Supplementary Note: Substitutions in an antibody Fv modelled against dUTP diphosphatase

The site considered here asks one antibody surface to satisfy conflicting chemistries. A mostly hydrophobic loop has to be covered by greasy side chains, while acidic and basic groups at its edges need partners of opposite charge, and exposed backbone needs hydrogen bonds. The target is dUTP diphosphatase, the enzyme that hydrolyses dUTP and so helps keep uracil out of DNA. All structures and outcomes below are computed, not measured, so every statement about binding is a model's prediction.

Target sequence: MQTLKIKPECIHSFIPPRKASCHAAGFDVYAQEDVTFNCETRTVELGFATEIPVGYYAELLPRSGFGNKYGMRLLGTVGIIDSDFRGIWKATIQLEKGKELQLSRGDRFLQFVMHKLPKFNIEVVSELTETKRGTGGYGSTGTK

Starting Fv, the first parent: VH: EVQLVESGGGLVKPGGSLKLSCTASGFTFSNYNMSWVRQTPEKRLEWVAFIKYDGSVKYYPDTVKGRFTISRDNAENTLYLQMSSLKSEDTAIYYCARMSSIFFDYWGLGTTLTVSS VL: DIQMTQSPSSLSASLGGRVTITCKASQDIFNLVAWYQHKPGKGPRLLIHYAKTLLPGIPSRFSGSGSGRDYSFSISNLEPEDVATYYCLQADGTISFGAGTKLELK

Residues are numbered sequentially along each chain; H: and L: mark the antibody's heavy and light chains, and residues without a prefix belong to the target. The site runs from P8 to R18, with I11, F14, I15 and P16 as its greasy part, and is flanked by the acids E33 and D34 and by R105. In the starting model, H:K52 forms a salt bridge with E33 and L:D92 forms one with R18. H:F50 and H:Y59 cover H12, and H:I102 reaches P8, I11, S13 and F14.

1. The first mutant carries L:G93M, in CDR-L3, and is expected to be a much weaker binder than the parent. The backbone of L:G93 hydrogen-bonds to S13, F14 and R105. With M93 the model settles on no trustworthy pose, so the fate of these bonds cannot be read. Methionine is far bulkier than glycine, and a poor fit in this setting is a plausible cause. The parent is unchanged.

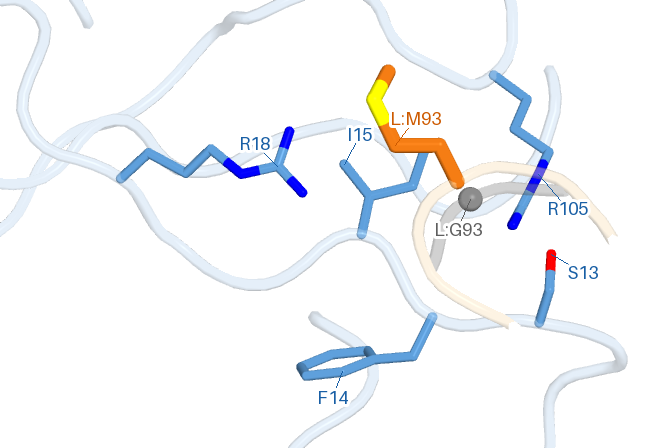
L:G93M in close-up, with the old side chain gray, the new one orange and target residues S13, F14, I15, R18 and R105 blue. Throughout, dashed lines are the polar contacts of just the one model drawn; the text goes by what most predictions agree on, which may be fewer bonds.

2. The next mutant combines H:N33G, L:L32Y, L:A91I and L:G93A, and it ranks far lower than the parent, which stays in place. In the parent, H:N33 only grazes C10 and I11, L:L32 lies against F14 and P16, and L:A91 and L:G93 both pair with F14 backbone to backbone. The mutant's placement is too uncertain to show what replaces these contacts. The larger, partly polar tyrosine at L:32 may suit the greasy F14 and P16 less well, but the four effects cannot be separated.

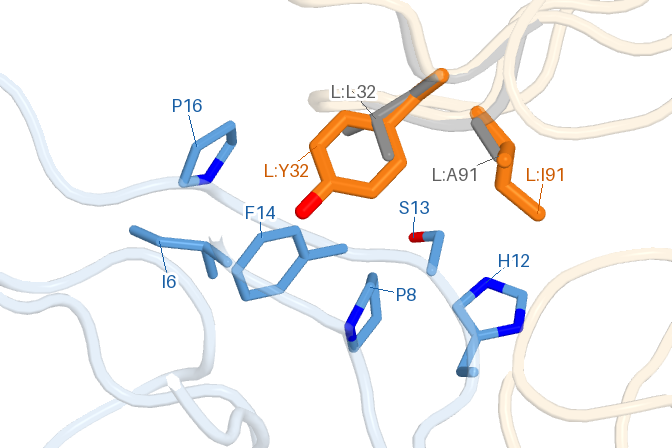
L:L32Y and L:A91I laid onto the earlier design's pose, near target residues I6, P8, H12, S13, F14 and P16.

3. H:F50M, L:F30Y, L:D92P and L:T94N together are predicted to be severely damaging, and the parent is kept. Before the change, H:F50 covers H12, L:F30 rests on P16 and R18, L:D92 touches P16 and holds R18 by a salt bridge, and L:T94 has slight contact with S13. No reliable pose emerges for the mutant. Proline has no charge to offer R18, which may contribute, though nothing here isolates it.

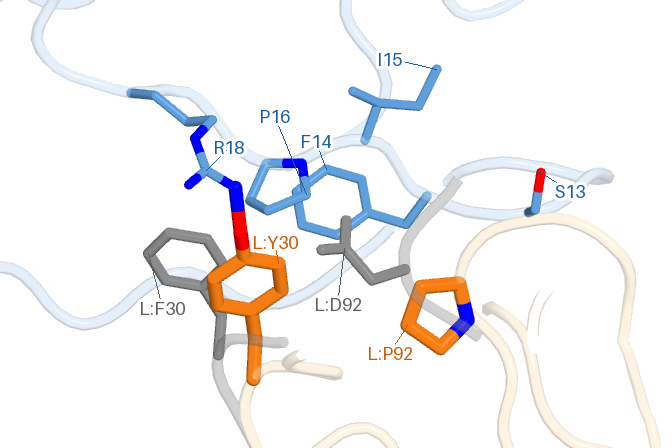
L:D92P and L:F30Y in close-up, with target residues S13, F14, I15, P16 and R18.

4. With H:F50L, H:I102K, L:F30Y and L:Y50R in place, the modelled interaction gets much weaker, so the parent carries over. H:I102, in CDR-H3, is the parent's broadest greasy contact, spanning P8, I11, S13 and F14; L:Y50 sits on P8. Again the new contacts cannot be read with confidence. A charged lysine is a poor chemical match for that hydrophobic patch, a possible reason for the drop, but the other three substitutions may share in it.

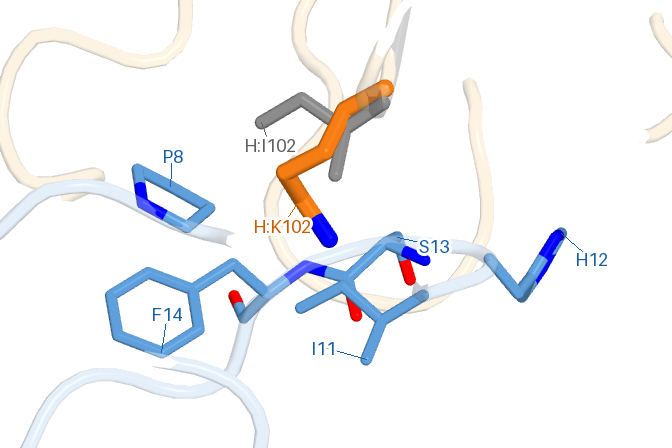
H:I102K laid onto the earlier design's pose, with target residues P8, I11, H12, S13 and F14.

5. L:D92S, made alone, is expected to give a weaker binder, by a plain rather than a large margin, and the parent remains. The aspartate touches P16 and forms the salt bridge with R18. The model gives no dependable position for the serine. Serine is uncharged and cannot replace that ionic pairing, which probably explains at least part of the loss.

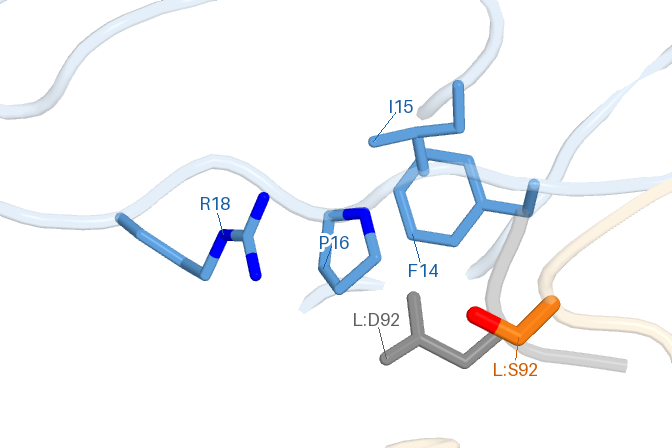
L:D92S in close-up, with target residues F14, I15, P16 and R18.

6. H:M99K, a single substitution in CDR-H3, is predicted to be advantageous, and this mutant becomes the parent. H:M99 has only marginal contact with H12; the side chain of K99 hydrogen-bonds to the backbone of H12 and also lies against that residue. Nearby, the side chain of H:S101 switches its hydrogen bond from the backbone of P8 to that of C10, H:I102 trades I11 for C10, and H:K52 now touches I11. The likely benefit is that lysine brings a polar group to backbone that methionine cannot hydrogen-bond through its side chain in the same way.

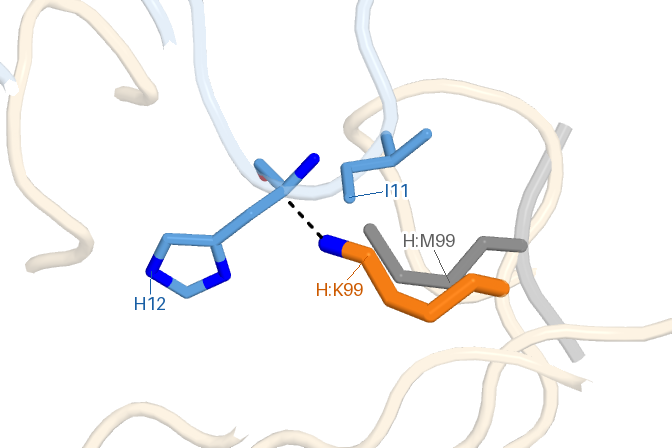
H:M99K in close-up, with target residues I11 and H12.

7. The mutant with H:F50L, H:V57I, L:A91L and L:G93M ranks far higher than the parent and takes its place. H:L50 keeps the contacts of F50 with I11 and H12. H:I57 now rests on E33, which V57 hardly reached. L:L91 gains contact with S13, and L:M93 gains I15 while its backbone keeps the bonds to S13, F14 and R105. H:Y59 also adds contacts with E33 and the backbone of D34, whereas H:K99 no longer lies against H12. Larger aliphatic side chains at three positions may bury more surface, but no single substitution can claim the gain. Notably, L:G93M fares badly alone in the starting design, so its effect appears to depend on its surroundings.

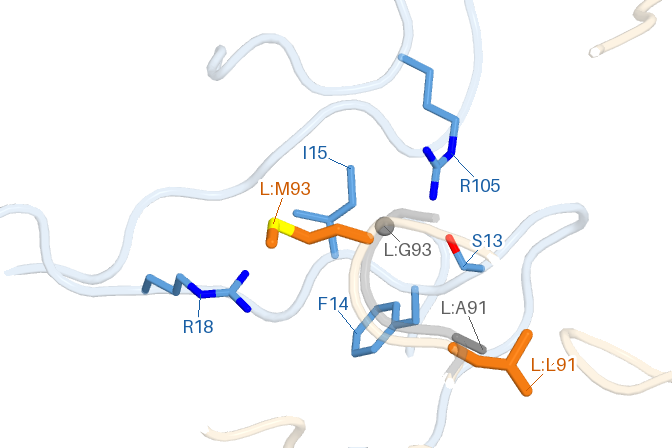
L:G93M and L:A91L in close-up, with target residues S13, F14, I15, R18 and R105.

8. H:Y59R, L:Y50H, L:L91F and L:T94V are combined next, and the result is expected to be a much weaker binder; the parent holds. There, H:Y59 in CDR-H2 touches H12, E33, D34 and R105 and hydrogen-bonds to D34, while the backbone of L:T94 bonds to S13. The mutant has no pose clear enough to interpret. Placing arginine near R105 brings like charges together, one possible reason, but this group does not separate it from the rest.

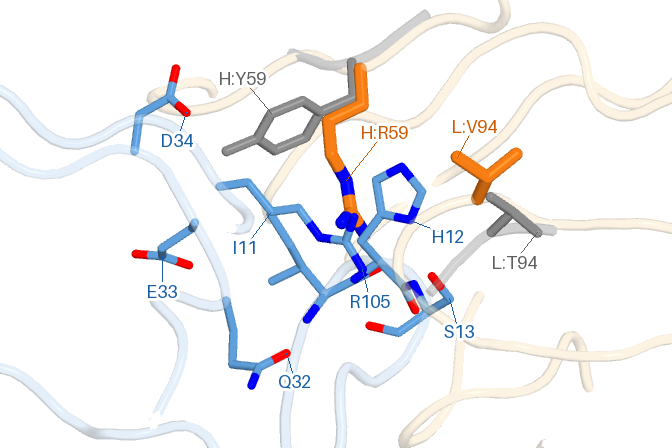
H:Y59R and L:T94V laid onto the earlier design's pose, with target residues I11, H12, S13, Q32, E33, D34 and R105.

9. L:F30Y, now alone, is predicted to be tolerated, with essentially no change in rank, and the parent is kept. Both phenylalanine and tyrosine at this CDR-L1 position lie against P16. The two share an aromatic ring, which is probably what this contact uses; the added hydroxyl finds no recorded partner.

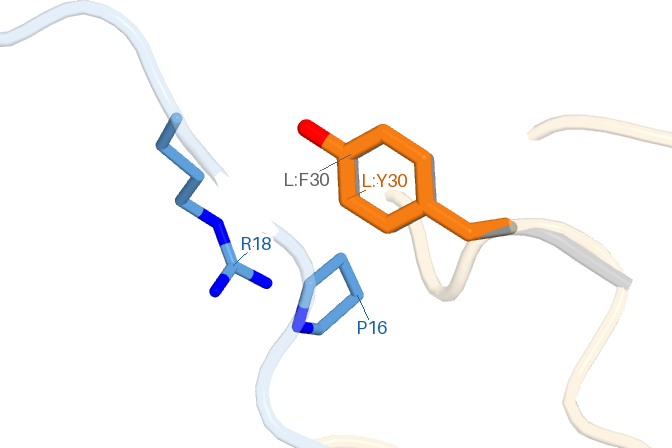
L:F30Y in close-up, with target residues P16 and R18.

10. For L:M93H the modelled interaction gets weaker, and the parent stands. Locally little seems lost: H93 keeps the backbone bonds and the contact with I15, and adds a hydrogen bond to R18. Elsewhere, however, the salt bridge from H:K52 to E33 disappears, as do the contact of H:Y59 with E33 and its bond to the backbone of D34. Loss of that charge pairing fits the lower rank, but why a light-chain substitution should cause it is not evident from the contacts.

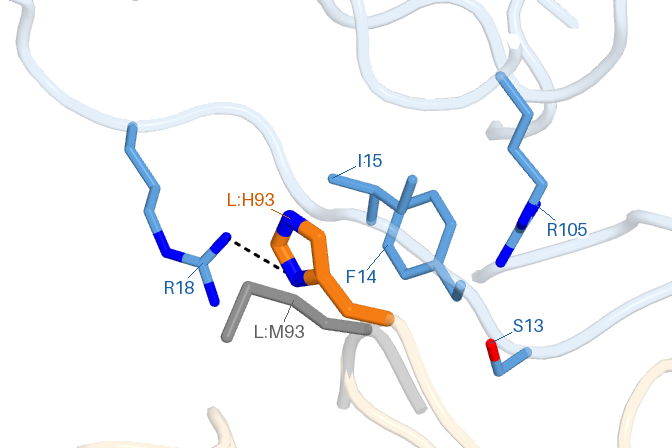
L:M93H in close-up, with target residues S13, F14, I15, R18 and R105.

11. L:I95T ranks far below the parent, which is retained. I95, at the end of CDR-L3, rests on H12; T95 gives up that contact and hydrogen-bonds to S13 instead. H:Y59 also loses its contacts with E33 and the side chain of D34. Threonine is smaller and more polar than isoleucine, so one new hydrogen bond may not repay the lost greasy contact.

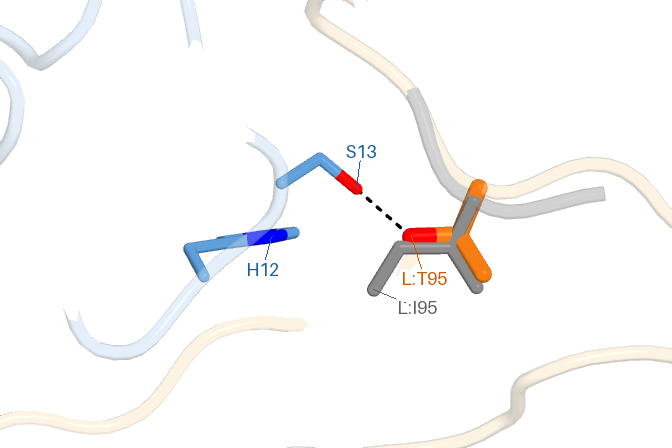
L:I95T in close-up, with target residues H12 and S13.

12. H:Y59R returns by itself and is predicted to be strongly damaging, so the parent does not change. This isolates a substitution seen earlier only in a group, and shows that it is enough on its own to cause a large predicted loss. The arginine's own contacts cannot be trusted. It lacks tyrosine's combination of aromatic ring and hydroxyl, and the nearby acids evidently do not compensate in the model.

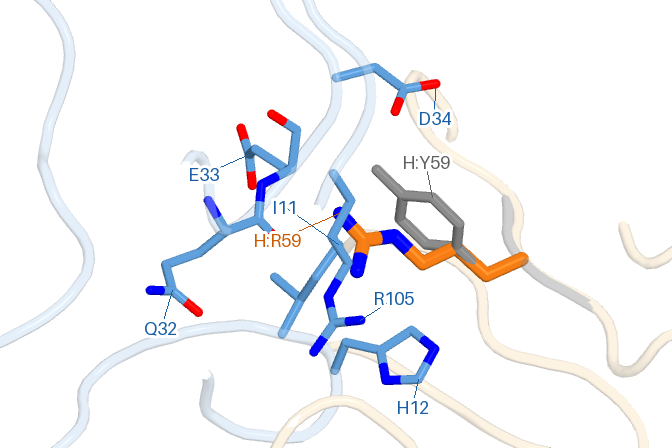
H:Y59R laid onto the earlier design's pose, with target residues I11, H12, Q32, E33, D34 and R105.

13. Combining H:N33D, H:L50Q, H:Y59W and L:Y50N yields a mutant expected to bind much more weakly, and the parent persists. In that parent, H:N33 touches I11, H:L50 covers I11 and H12, H:Y59 spans H12 to R105, and L:Y50 meets P8. No confident arrangement replaces them. Glutamine is a more polar partner for I11 than leucine, which may hurt, but blame cannot be divided among the four.

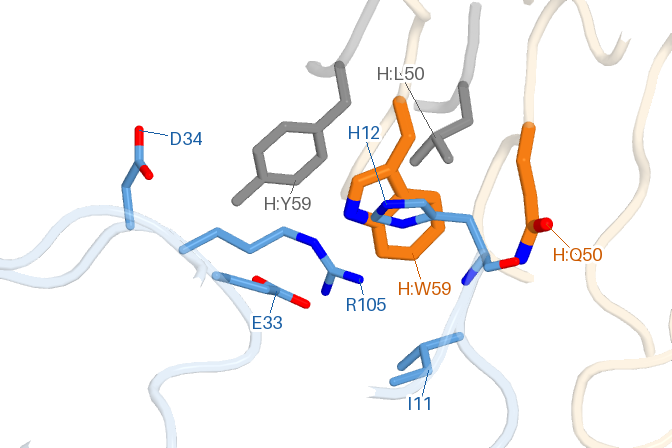
H:Y59W and H:L50Q in close-up, with target residues I11, H12, E33, D34 and R105.

14. H:L50F, H:I57V, L:L91S and L:D92V together make a mutant that ranks lower than the parent. F50 still covers I11 and H12, but V57 moves from E33 to I11, S91 drops the contact with S13, and V92 touches P16 without the salt bridge to R18. H:K52 also loses its salt bridge with E33, and H:Y59 its hydrogen bonds to D34. The loss of two charge pairs is a reasonable explanation, though the share of each substitution is unknown.

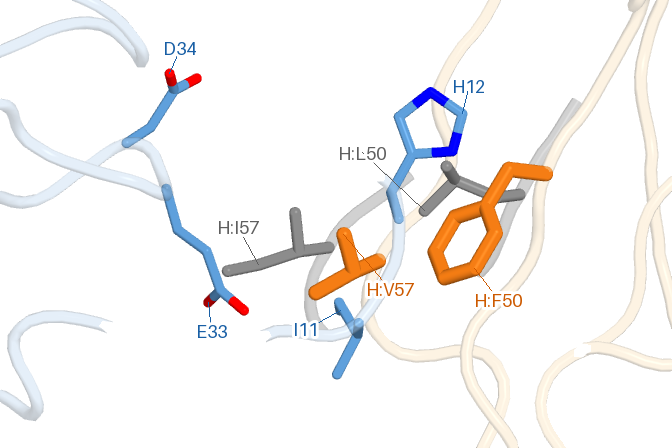
H:L50F and H:I57V in close-up, with target residues I11, H12, E33 and D34.

The best design overall is therefore the mutant of paragraph 7, which carries H:M99K, H:F50L, H:V57I, L:A91L and L:G93M and is predicted to bind far better than the starting Fv.

Final Fv: VH: EVQLVESGGGLVKPGGSLKLSCTASGFTFSNYNMSWVRQTPEKRLEWVALIKYDGSIKYYPDTVKGRFTISRDNAENTLYLQMSSLKSEDTAIYYCARKSSIFFDYWGLGTTLTVSS VL: DIQMTQSPSSLSASLGGRVTITCKASQDIFNLVAWYQHKPGKGPRLLIHYAKTLLPGIPSRFSGSGSGRDYSFSISNLEPEDVATYYCLQLDMTISFGAGTKLELK

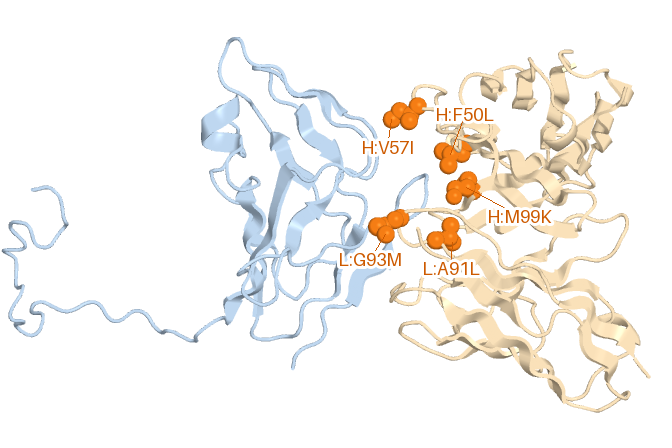
The whole final complex, with the target pale blue, the binder pale orange and the side chains that differ from the start shown as orange spheres.

Taken together, the predictions favor a binder that covers the loop with greasy side chains and answers its charges at the edges. The clearest evidence comes from single substitutions. H:59 favors tyrosine, which serves H12, E33, D34 and R105 at once; arginine there is best avoided. L:95 favors isoleucine against H12 over threonine. L:92 favors an acid to pair with R18, since serine ranks lower. H:99 favors lysine, which can bond to the loop's backbone. L:30 accepts phenylalanine or tyrosine against P16.

Other lessons are less certain. Leucine at H:50, isoleucine at H:57 and leucine at L:91 belong to the best design, but were never tested singly. Methionine at L:93 works in that company, not alone in the starting design, and histidine is a weaker choice there. H:I102, L:L32 and L:Y50 supply greasy or aromatic contacts, and every group that altered them ranks far lower, without showing which member is at fault. Keeping H:K52 opposite E33 also seems prudent, as that salt bridge is missing from two lower-ranked mutants.